# A nanobody interface on a Clostridium PIN domain protein

A cysteine set in a loop stands out in an otherwise largely helical site on the target, a PIN domain-containing protein from Clostridium. The binder is a 118-residue nanobody. All structures and binding effects described here come from computation rather than experiment.

Target: MTYNGKYDCLILDADIYYKLVQFEDINAFVKIIDNITDKAYIHEYVYKEEILTKREQLEQLIAVKKLEILYPRNILDKIGYSVYKDSFKILCEEYIGLENLCKRHGHLGEVYSLAIAKALSITIFMSDEGGLKPIIKRLLNTGINDINMFRLKNIIHWIRHNPECDITRREAKKIFCYTCSKGNIKNRKRCFDDIWKI

Starting nanobody: QVQLVESGGGLVQPGGSLRLSCVDSRSIDDTVVENWYRQAPGKERELVAALSFSGRTAYADSVKGRFTISRDNAKNTVYLQMRDLKPEDTAVYYCNLFLFGGYGNGPWGQGTQVTVSS

Predicted structure:
């Protein structure tokens, strides 16, 4: 797929959802999704268990099909479901780890999302979890239908080069710098300037 | 429905050994991790040992080298072999399963009491 073309589909996690809907006046989620992809998905687990606030916005986006919920048993055939289960189990062991998994670690949304992305050949995962890229490369990617992470910085870079999405530099800076931990703001502003400069 | 039945607890002197058993009635391929937890009076339930679907194990620091988790697939039974028991090991011990699709919450059994006392 070309750099400036639409992706066929993508899957995103709860953290990216929250960051893109935090500033209602910007309407960033809709502006980005309408221009970057034909279909945006979340896993059933993310919908039910991780997005616990901003539910009215979430339901509105689903109702108008700007965001669709993947229900694995409804969409996967037998072979796909086997791939989904095996990918989930491997990620639980190798990414979360046995010690952390038994503590009901908060990484299950990422694991479910990556597992169904593998099973459905979804090649774009929007997530701002910095430790996932090596894990995806080692455990899931084979050279065919590889999963590529699209972190917040990648979304900002895309906005810079896609002015049709109607998000200004000031709005993009607000999204990047003020949706993260407040102790990080000075460093985030410097990082934003680097991203926007290209 | 998953039913877990723990057994093998009892009263033992310090330095002694016990083997706990957990019979798992499930026959499906959804188990990711099989666990032993314990809960001492007035404390939160804590992980003691874990065994993954691939055979990897993990142990709490307090029991490493003394406890061994294992599984007999023919009997659908998970074991916790406890050696060199200490008064600090006194607790109710529970087995529990982490299941694919089950959001991390498996059922709990009644547990089995382990008491280490002179």
């Amino acid at each position: 797929m070309t750099y400036n073309g639409k992706y066929d589909c993508l899957i995103l996690d709860a953290d990216i959802y929250y960051k893109l809907v935090q500033f209602e006046d910007i309407n960033a989620f809709v502006k980005i999704i309408d221009n970057i992809t034909d279909k945006a998905y979340i896993h059933e687990y993310v919908y039910k268990e991780e997005i616990l606030t901003k539910r009215e916005q979430l339901e509105q986006l689903i109702a108008v099909k700007k965001l669709e919920i993947l229900y694995p048993r409804n969409i996967l055939d037998k072979i796909g479901y086997s791939v989904y289960k095996d990918s989930f189990k491997i990620l639980c062991e190798e990414y979360i780890g046995l010690e952390n998994l038994c503590k009901r670690h908060g990484h299950l949304g990422e694991v479910y999302s990556l597992a169904i992305a593998k099973a459905l050949s979804i090649t774009i995962f929007m997530s701002d979890e910095g430790g996932l890229k090596p894990i995806i490369k080692r455990l899931l990617n084979t050279g065919i239908n590889d999963i590529n992470m699209f972190r917040l910085k990648n979304i900002i870079h895309w906005i810079r080069h896609n002015p049709e999405c109607d998000i200004t530099r000031r709005e993009a800076k607000k999204i990047f710098c003020y949706t993260c931990s407040k102790g990080n703001i000075k460093n985030r502003k410097r990082c934003f300037d680097d991203i926007w400069k290209i | 429905q998953v039913q877990l039945v723990e057994s093998g607890g009892g009263l033992v002197q310090p330095g002694g050994s016990l083997r706990l058993s957990c019979v798992d009635s499930r026959s499906i391929d959804d188990t990711v991790v099989e666990n032993w937890y314990r809960q001492a009076p007035g404390k939160e339930r804590e992980l003691v040992a874990a065994l993954s679907f691939s055979g990897r194990t993990a142990y709490a620091d307090s029991v490493k080298g003394r406890f061994t988790i294992s599984r007999d697939n023919a009997k659908n039974t998970v074991y916790l072999q406890m050696r060199d028991l200490k008064p600090e090991d006194t607790a109710v011990y529970y087995c529990n399963l982490f299941l694919f699709g089950g959001y991390g919450n498996g059922p709990w059994g009644q547990g089995t009491q382990v008491t280490v006392s002179s």

Numbering is sequential along each chain, not by an antibody scheme. Each mutant is compared with its parent, the best design up to that point.

## CDR3 and its surroundings

Introducing F98Y and G104P gives a decline in predicted binding. Binder Phe98 lies against target Phe88, Leu101 and Leu108, whereas tyrosine keeps only Leu101. Position 104 makes no lasting contact either way. A hydroxyl may suit this hydrophobic patch poorly, although the proline could also contribute.

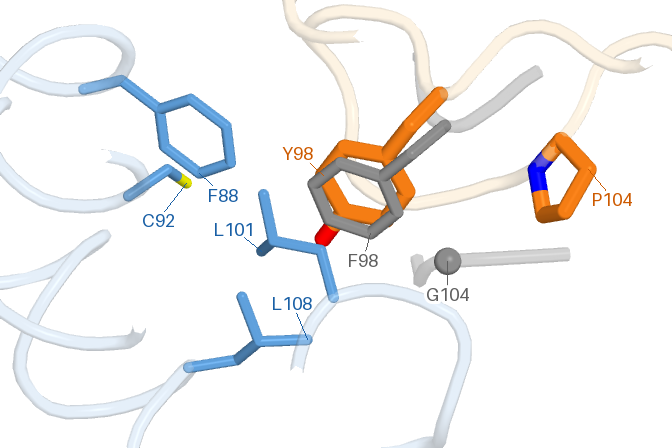
F98Y and G104P near target Phe88, Leu101 and Leu108, with old side chains gray, new ones orange and target residues blue. These views use one predicted model apiece and draw its polar contacts as dashes; the text goes by what most predictions agree on, which may be fewer bonds.

When F98L and Y103M enter the parent, modelled binding is weakened. Binder Leu98 also retains only target Leu101. Methionine at 103 keeps target Tyr45 and Glu49 but trades Tyr112 for Glu44, so two aromatic pairings disappear together.

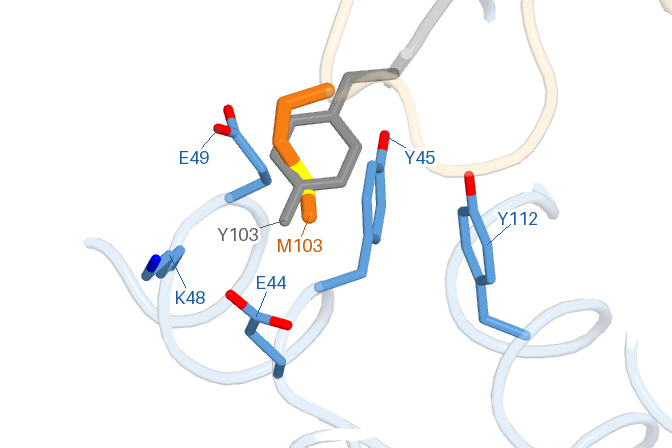
Y103M with target Glu44, Tyr45, Glu49 and Tyr112.

The binder with N105W roughly matches the parent in predicted binding. Tryptophan reaches target Leu101, Cys102 and Arg104, where asparagine had no steady partner. Losses elsewhere, including binder Gly101's backbone hydrogen bond to target Tyr112, may offset the gain, and the change is not kept.

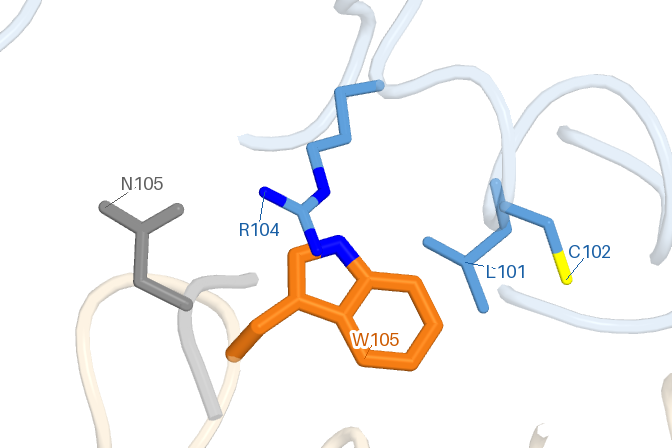
N105W with target Leu101, Cys102 and Arg104.

Combining T31N in CDR1 with F100Y weakens computed binding. Binder Phe100 rests among target Tyr81, Tyr84, Lys85 and Phe88. Tyrosine keeps only Phe88 of these, shifting toward Lys89 and Cys92 and hydrogen-bonding to Glu93. Binder Asn31 meets target Lys85, but neighbouring Val32 loses its packing.

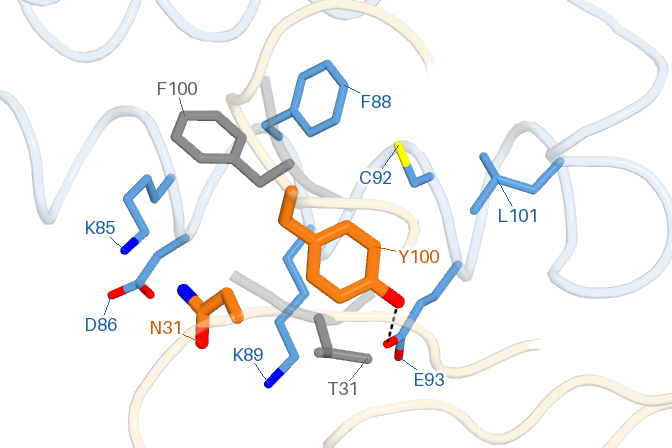
F100Y and T31N with target Lys85, Phe88, Lys89 and Glu93.

Predicted binding strength for the F100Y, Y103V mutant seems lower than for the parent. Binder Tyr100 again misses target Tyr81 and Tyr84, and the short Val103 reaches only Glu49. Lost aromatic packing at either position could be responsible.

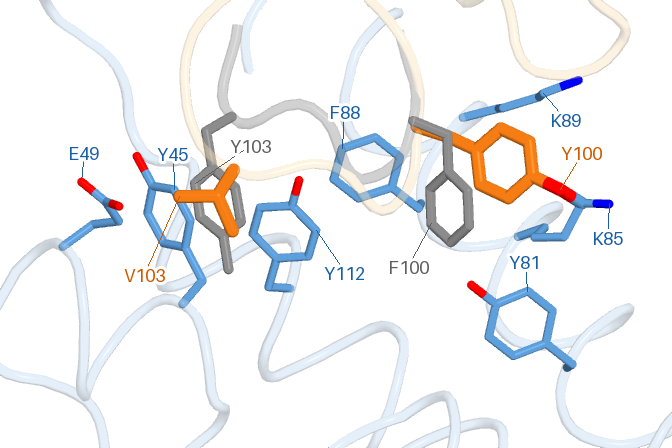
F100Y and Y103V with target Tyr45, Glu49, Tyr81 and Phe88.

## CDR2 and CDR1 along the helical face

Introducing A58W in CDR2 gives an improvement in predicted binding. Alanine touches only target Leu98, while tryptophan spans Leu98 and Glu99. The broader ring probably buries enough surface to outweigh two lost framework contacts with target Cys102. This mutant becomes the parent.

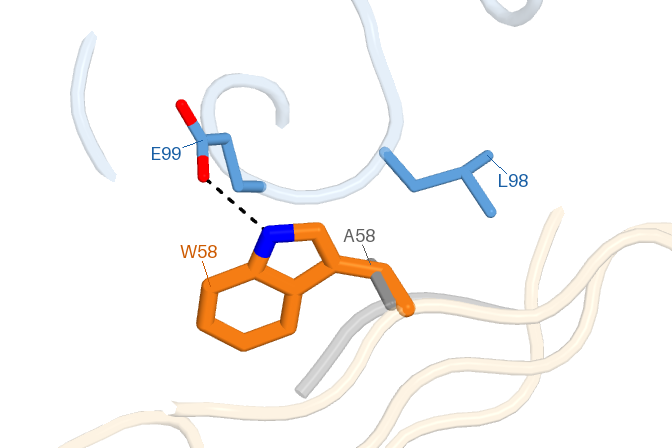
A58W with target Leu98 and Glu99.

When T31I and V33S are added in CDR1, modelled binding is improved, and both carry forward. The contacts do not explain why: binder position 31 still only grazes target Lys89, and serine loosens the packing that Val33 made with target Leu98 and Leu101.

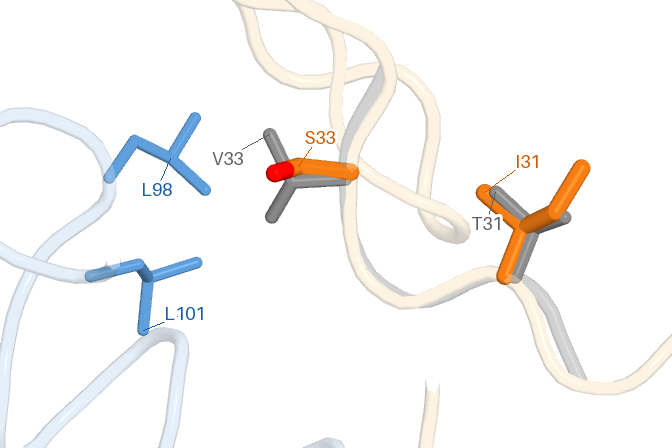
V33S and T31I near target Leu98 and Leu101.

The binder with F53K and W58Y is predicted to underperform the parent. Binder Phe53 covers target Lys89, Ile90 and Glu93, while lysine finds no stable partner. Tyrosine at 58 keeps target Glu99 but gives up Leu98. Both changes remove hydrophobic contact.

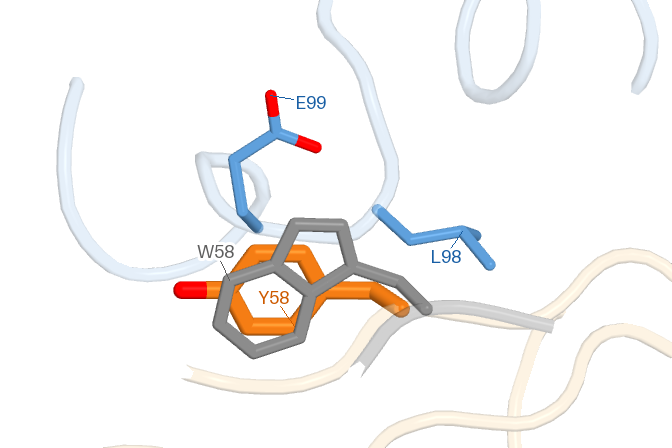
W58Y with target Leu98 and Glu99.

Pairing F53S with G101A in CDR3 weakens computed binding. Binder Ser53 merely brushes target Lys89. The backbone hydrogen bond to target Tyr112 passes from binder position 101 to Phe100, and the salt bridge from binder Asp30 to target Lys85 is lost.

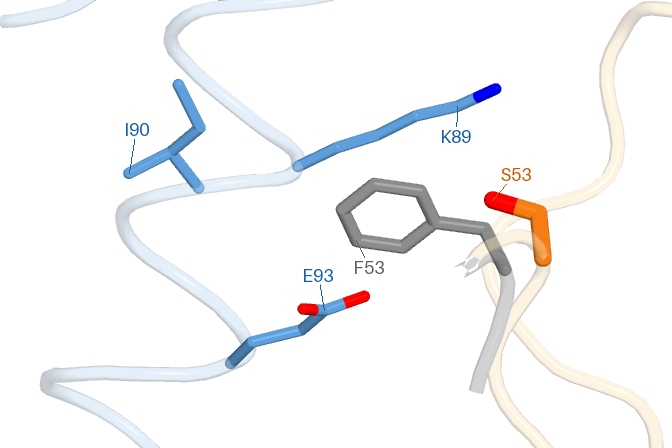
F53S with target Lys89, Ile90 and Glu93.

Predicted binding strength for the I31Q, F53E mutant seems far lower than for the parent. Binder Gln31 stays peripheral. Glu53 forms a salt bridge with target Lys89 but abandons Ile90 and Glu93, suggesting that a charge pair is a poor substitute for the ring.

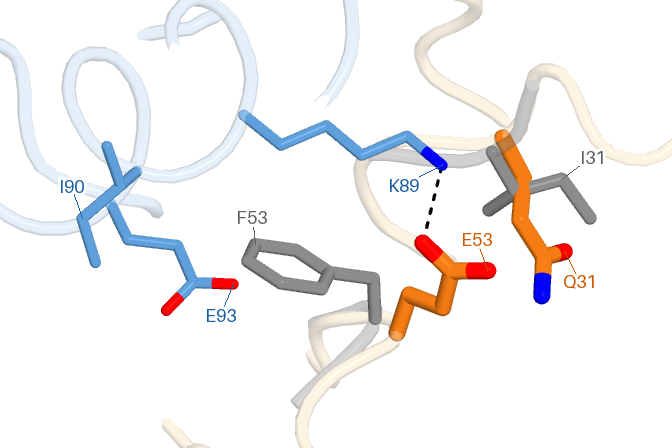
F53E and I31Q near target Lys89, Ile90 and Glu93.

Introducing F53I alone gives a steep decline in predicted binding. Isoleucine only skims target Lys89 and Glu93 and loses Ile90. Hydrophobicity is apparently not enough, and the flat ring's reach across the helix probably matters.

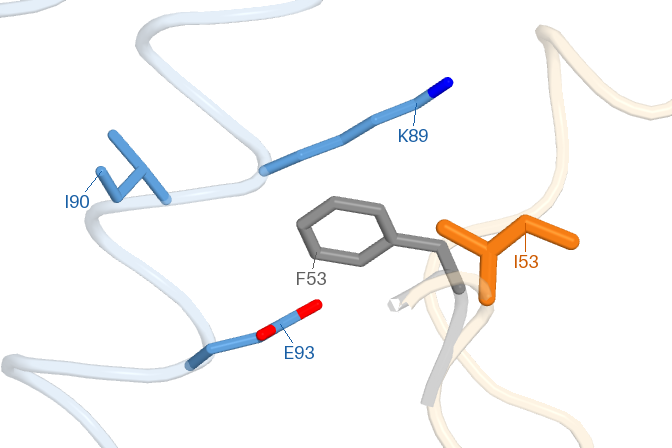
F53I with target Lys89, Ile90 and Glu93.

When I31E and S54H enter the parent, modelled binding is sharply weakened. Binder Glu31 hardly engages the target. His54 preserves serine's hydrogen bond to target Glu93 and adds packing, but binder Phe53 loses that glutamate. Crowding is plausible, though the added charge at 31 may also matter.

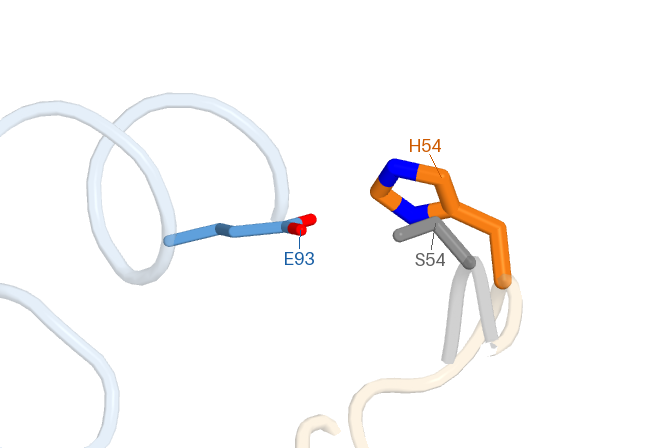
S54H with target Glu93.

## The patch around target Leu101

The binder with F98L alone is predicted to fall far short of the parent. Phenylalanine now contacts target Phe88, Leu101, Cys102 and Leu108, and leucine holds only Leu101. With no other change involved, the smaller side chain appears unable to bridge the patch.

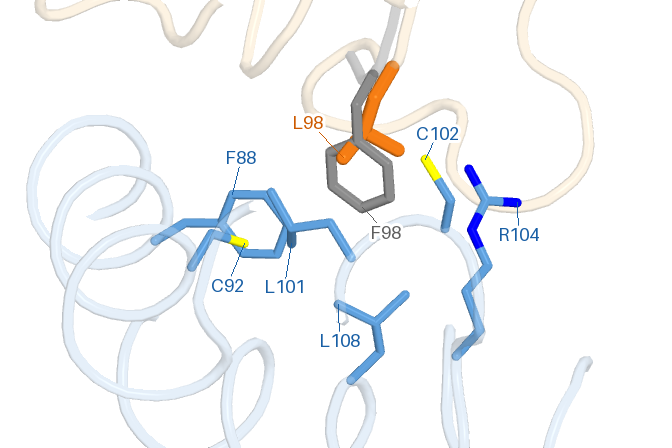
F98L with target Phe88, Leu101, Cys102 and Leu108.

Combining S52L in CDR2 with F98L greatly weakens computed binding. Binder Leu98 shows the same losses, while Leu52 replaces serine's hydrogen bond to target Glu93 with packing. Because F98L is costly by itself, the effect of S52L remains unclear.

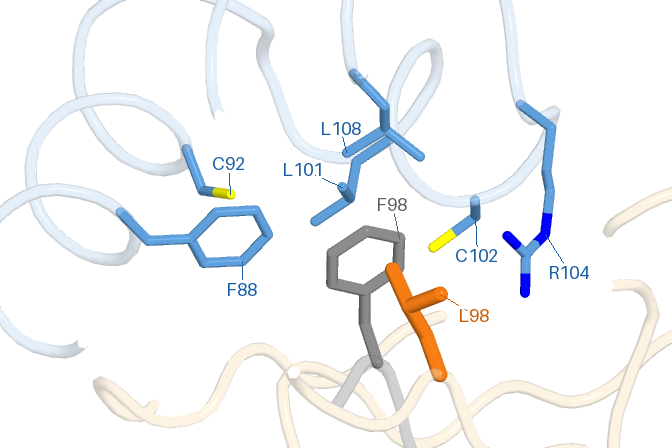
F98L near target Phe88, Cys92, Leu101 and Leu108.

Predicted binding strength for the F53L, F98S mutant seems far lower than for the parent. Binder Leu53 has no lasting contact, and Ser98 retains only target Leu101. A new salt bridge from binder Asp30 to target Arg73 apparently cannot make up for the two rings.

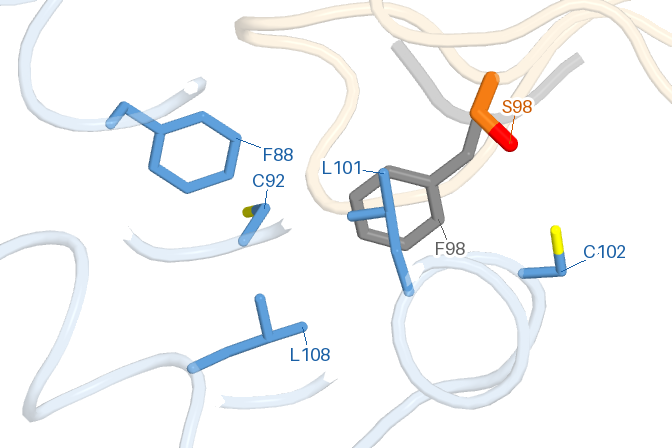
F98S with target Phe88, Leu101, Cys102 and Leu108.

## Around the target's tyrosines and lysines

Introducing G101M and G106N in CDR3 gives an improvement in predicted binding, and both are kept. Binder Met101 preserves the backbone hydrogen bond to target Tyr112 and extends to Pro72, Arg73, Tyr81 and Tyr84. It plausibly fills space that glycine left empty. Binder Asn106 makes no steady contact, but an indirect contribution cannot be excluded.

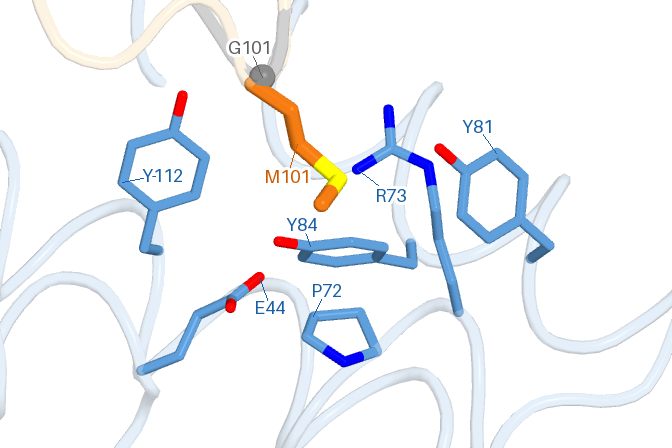
G101M with target Pro72, Arg73, Tyr81, Tyr84 and Tyr112.

When Y103F enters the parent, modelled binding is essentially unchanged, and tyrosine stays. The binder's ring still lies against target Glu44, Tyr45 and Tyr112, so the lost hydrogen bond to Glu44 appears to be worth little.

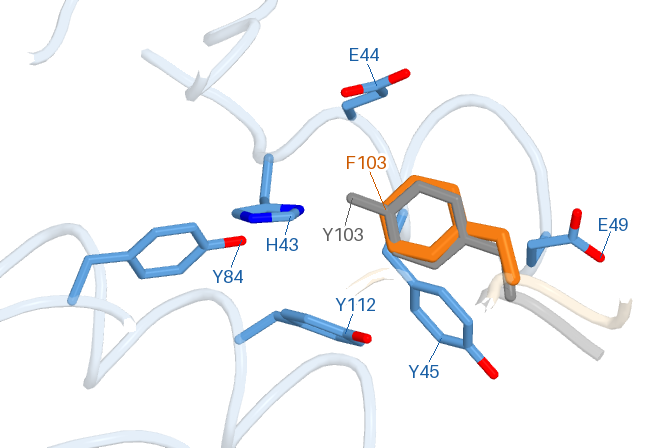
Y103F with target Glu44, Tyr45 and Tyr112.

The binder with D29Q in CDR1 about matches the parent in predicted binding, and the change is not adopted. Glutamine only grazes target Lys85 and Lys89, and the backbone hydrogen bond to Lys89 is lost at little apparent cost.

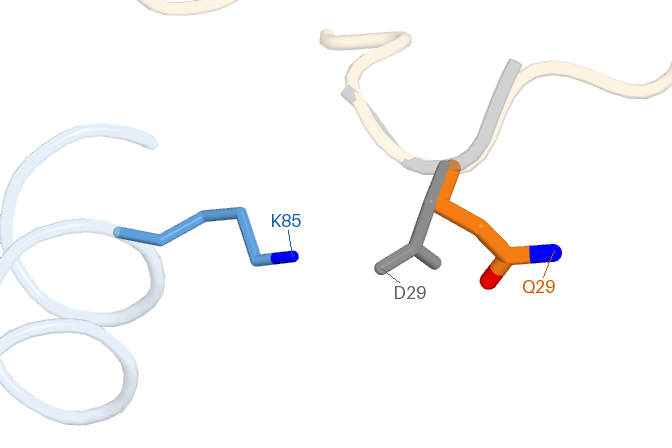
D29Q with target Lys85.

## The resulting complex

The best design carries T31I, V33S, A58W, G101M and G106N. It has a confidently modelled interface and is predicted to bind far better than the starting nanobody.

Final nanobody: QVQLVESGGGLVQPGGSLRLSCVDSRSIDDIVSENWYRQAPGKERELVAALSFSGRTWYADSVKGRFTISRDNAKNTVYLQMRDLKPEDTAVYYCNLFLFMGYGNNPWGQGTQVTVSS

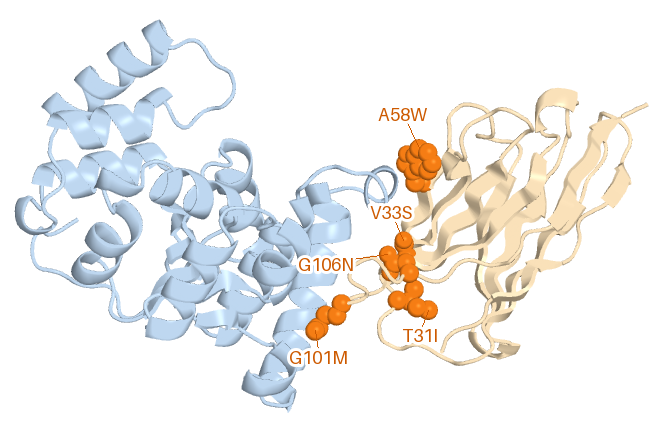
The whole final complex, with the target pale blue, the binder pale orange and side chains that differ from the start as orange spheres.

## What the target wants from a binder

The predictions favor broad aromatic side chains across the target's helices. Binder Phe53 over target Lys89, Ile90 and Glu93 and binder Phe98 against target Phe88, Leu101 and Leu108 have the clearest support, since an aliphatic replacement at either is costly by itself. Tryptophan suits binder position 58, over target Leu98 and Glu99.

On evidence from paired changes, the predictions also favor binder Phe100 and Met101 beside target Tyr81 and Tyr84, and Ile31 with Ser33 in CDR1. Position 103 accepts tyrosine or phenylalanine. Binder Ser52, Ser54 and Arg56 supply polar partners for target Glu93, although their separate contributions are untested.

The changes to avoid are those that shrink these rings, add a hydroxyl at binder position 98 or 100, or risk crowding target Glu93. In these models, a new salt bridge or hydrogen bond does not rescue a mutant that loses its aromatic packing.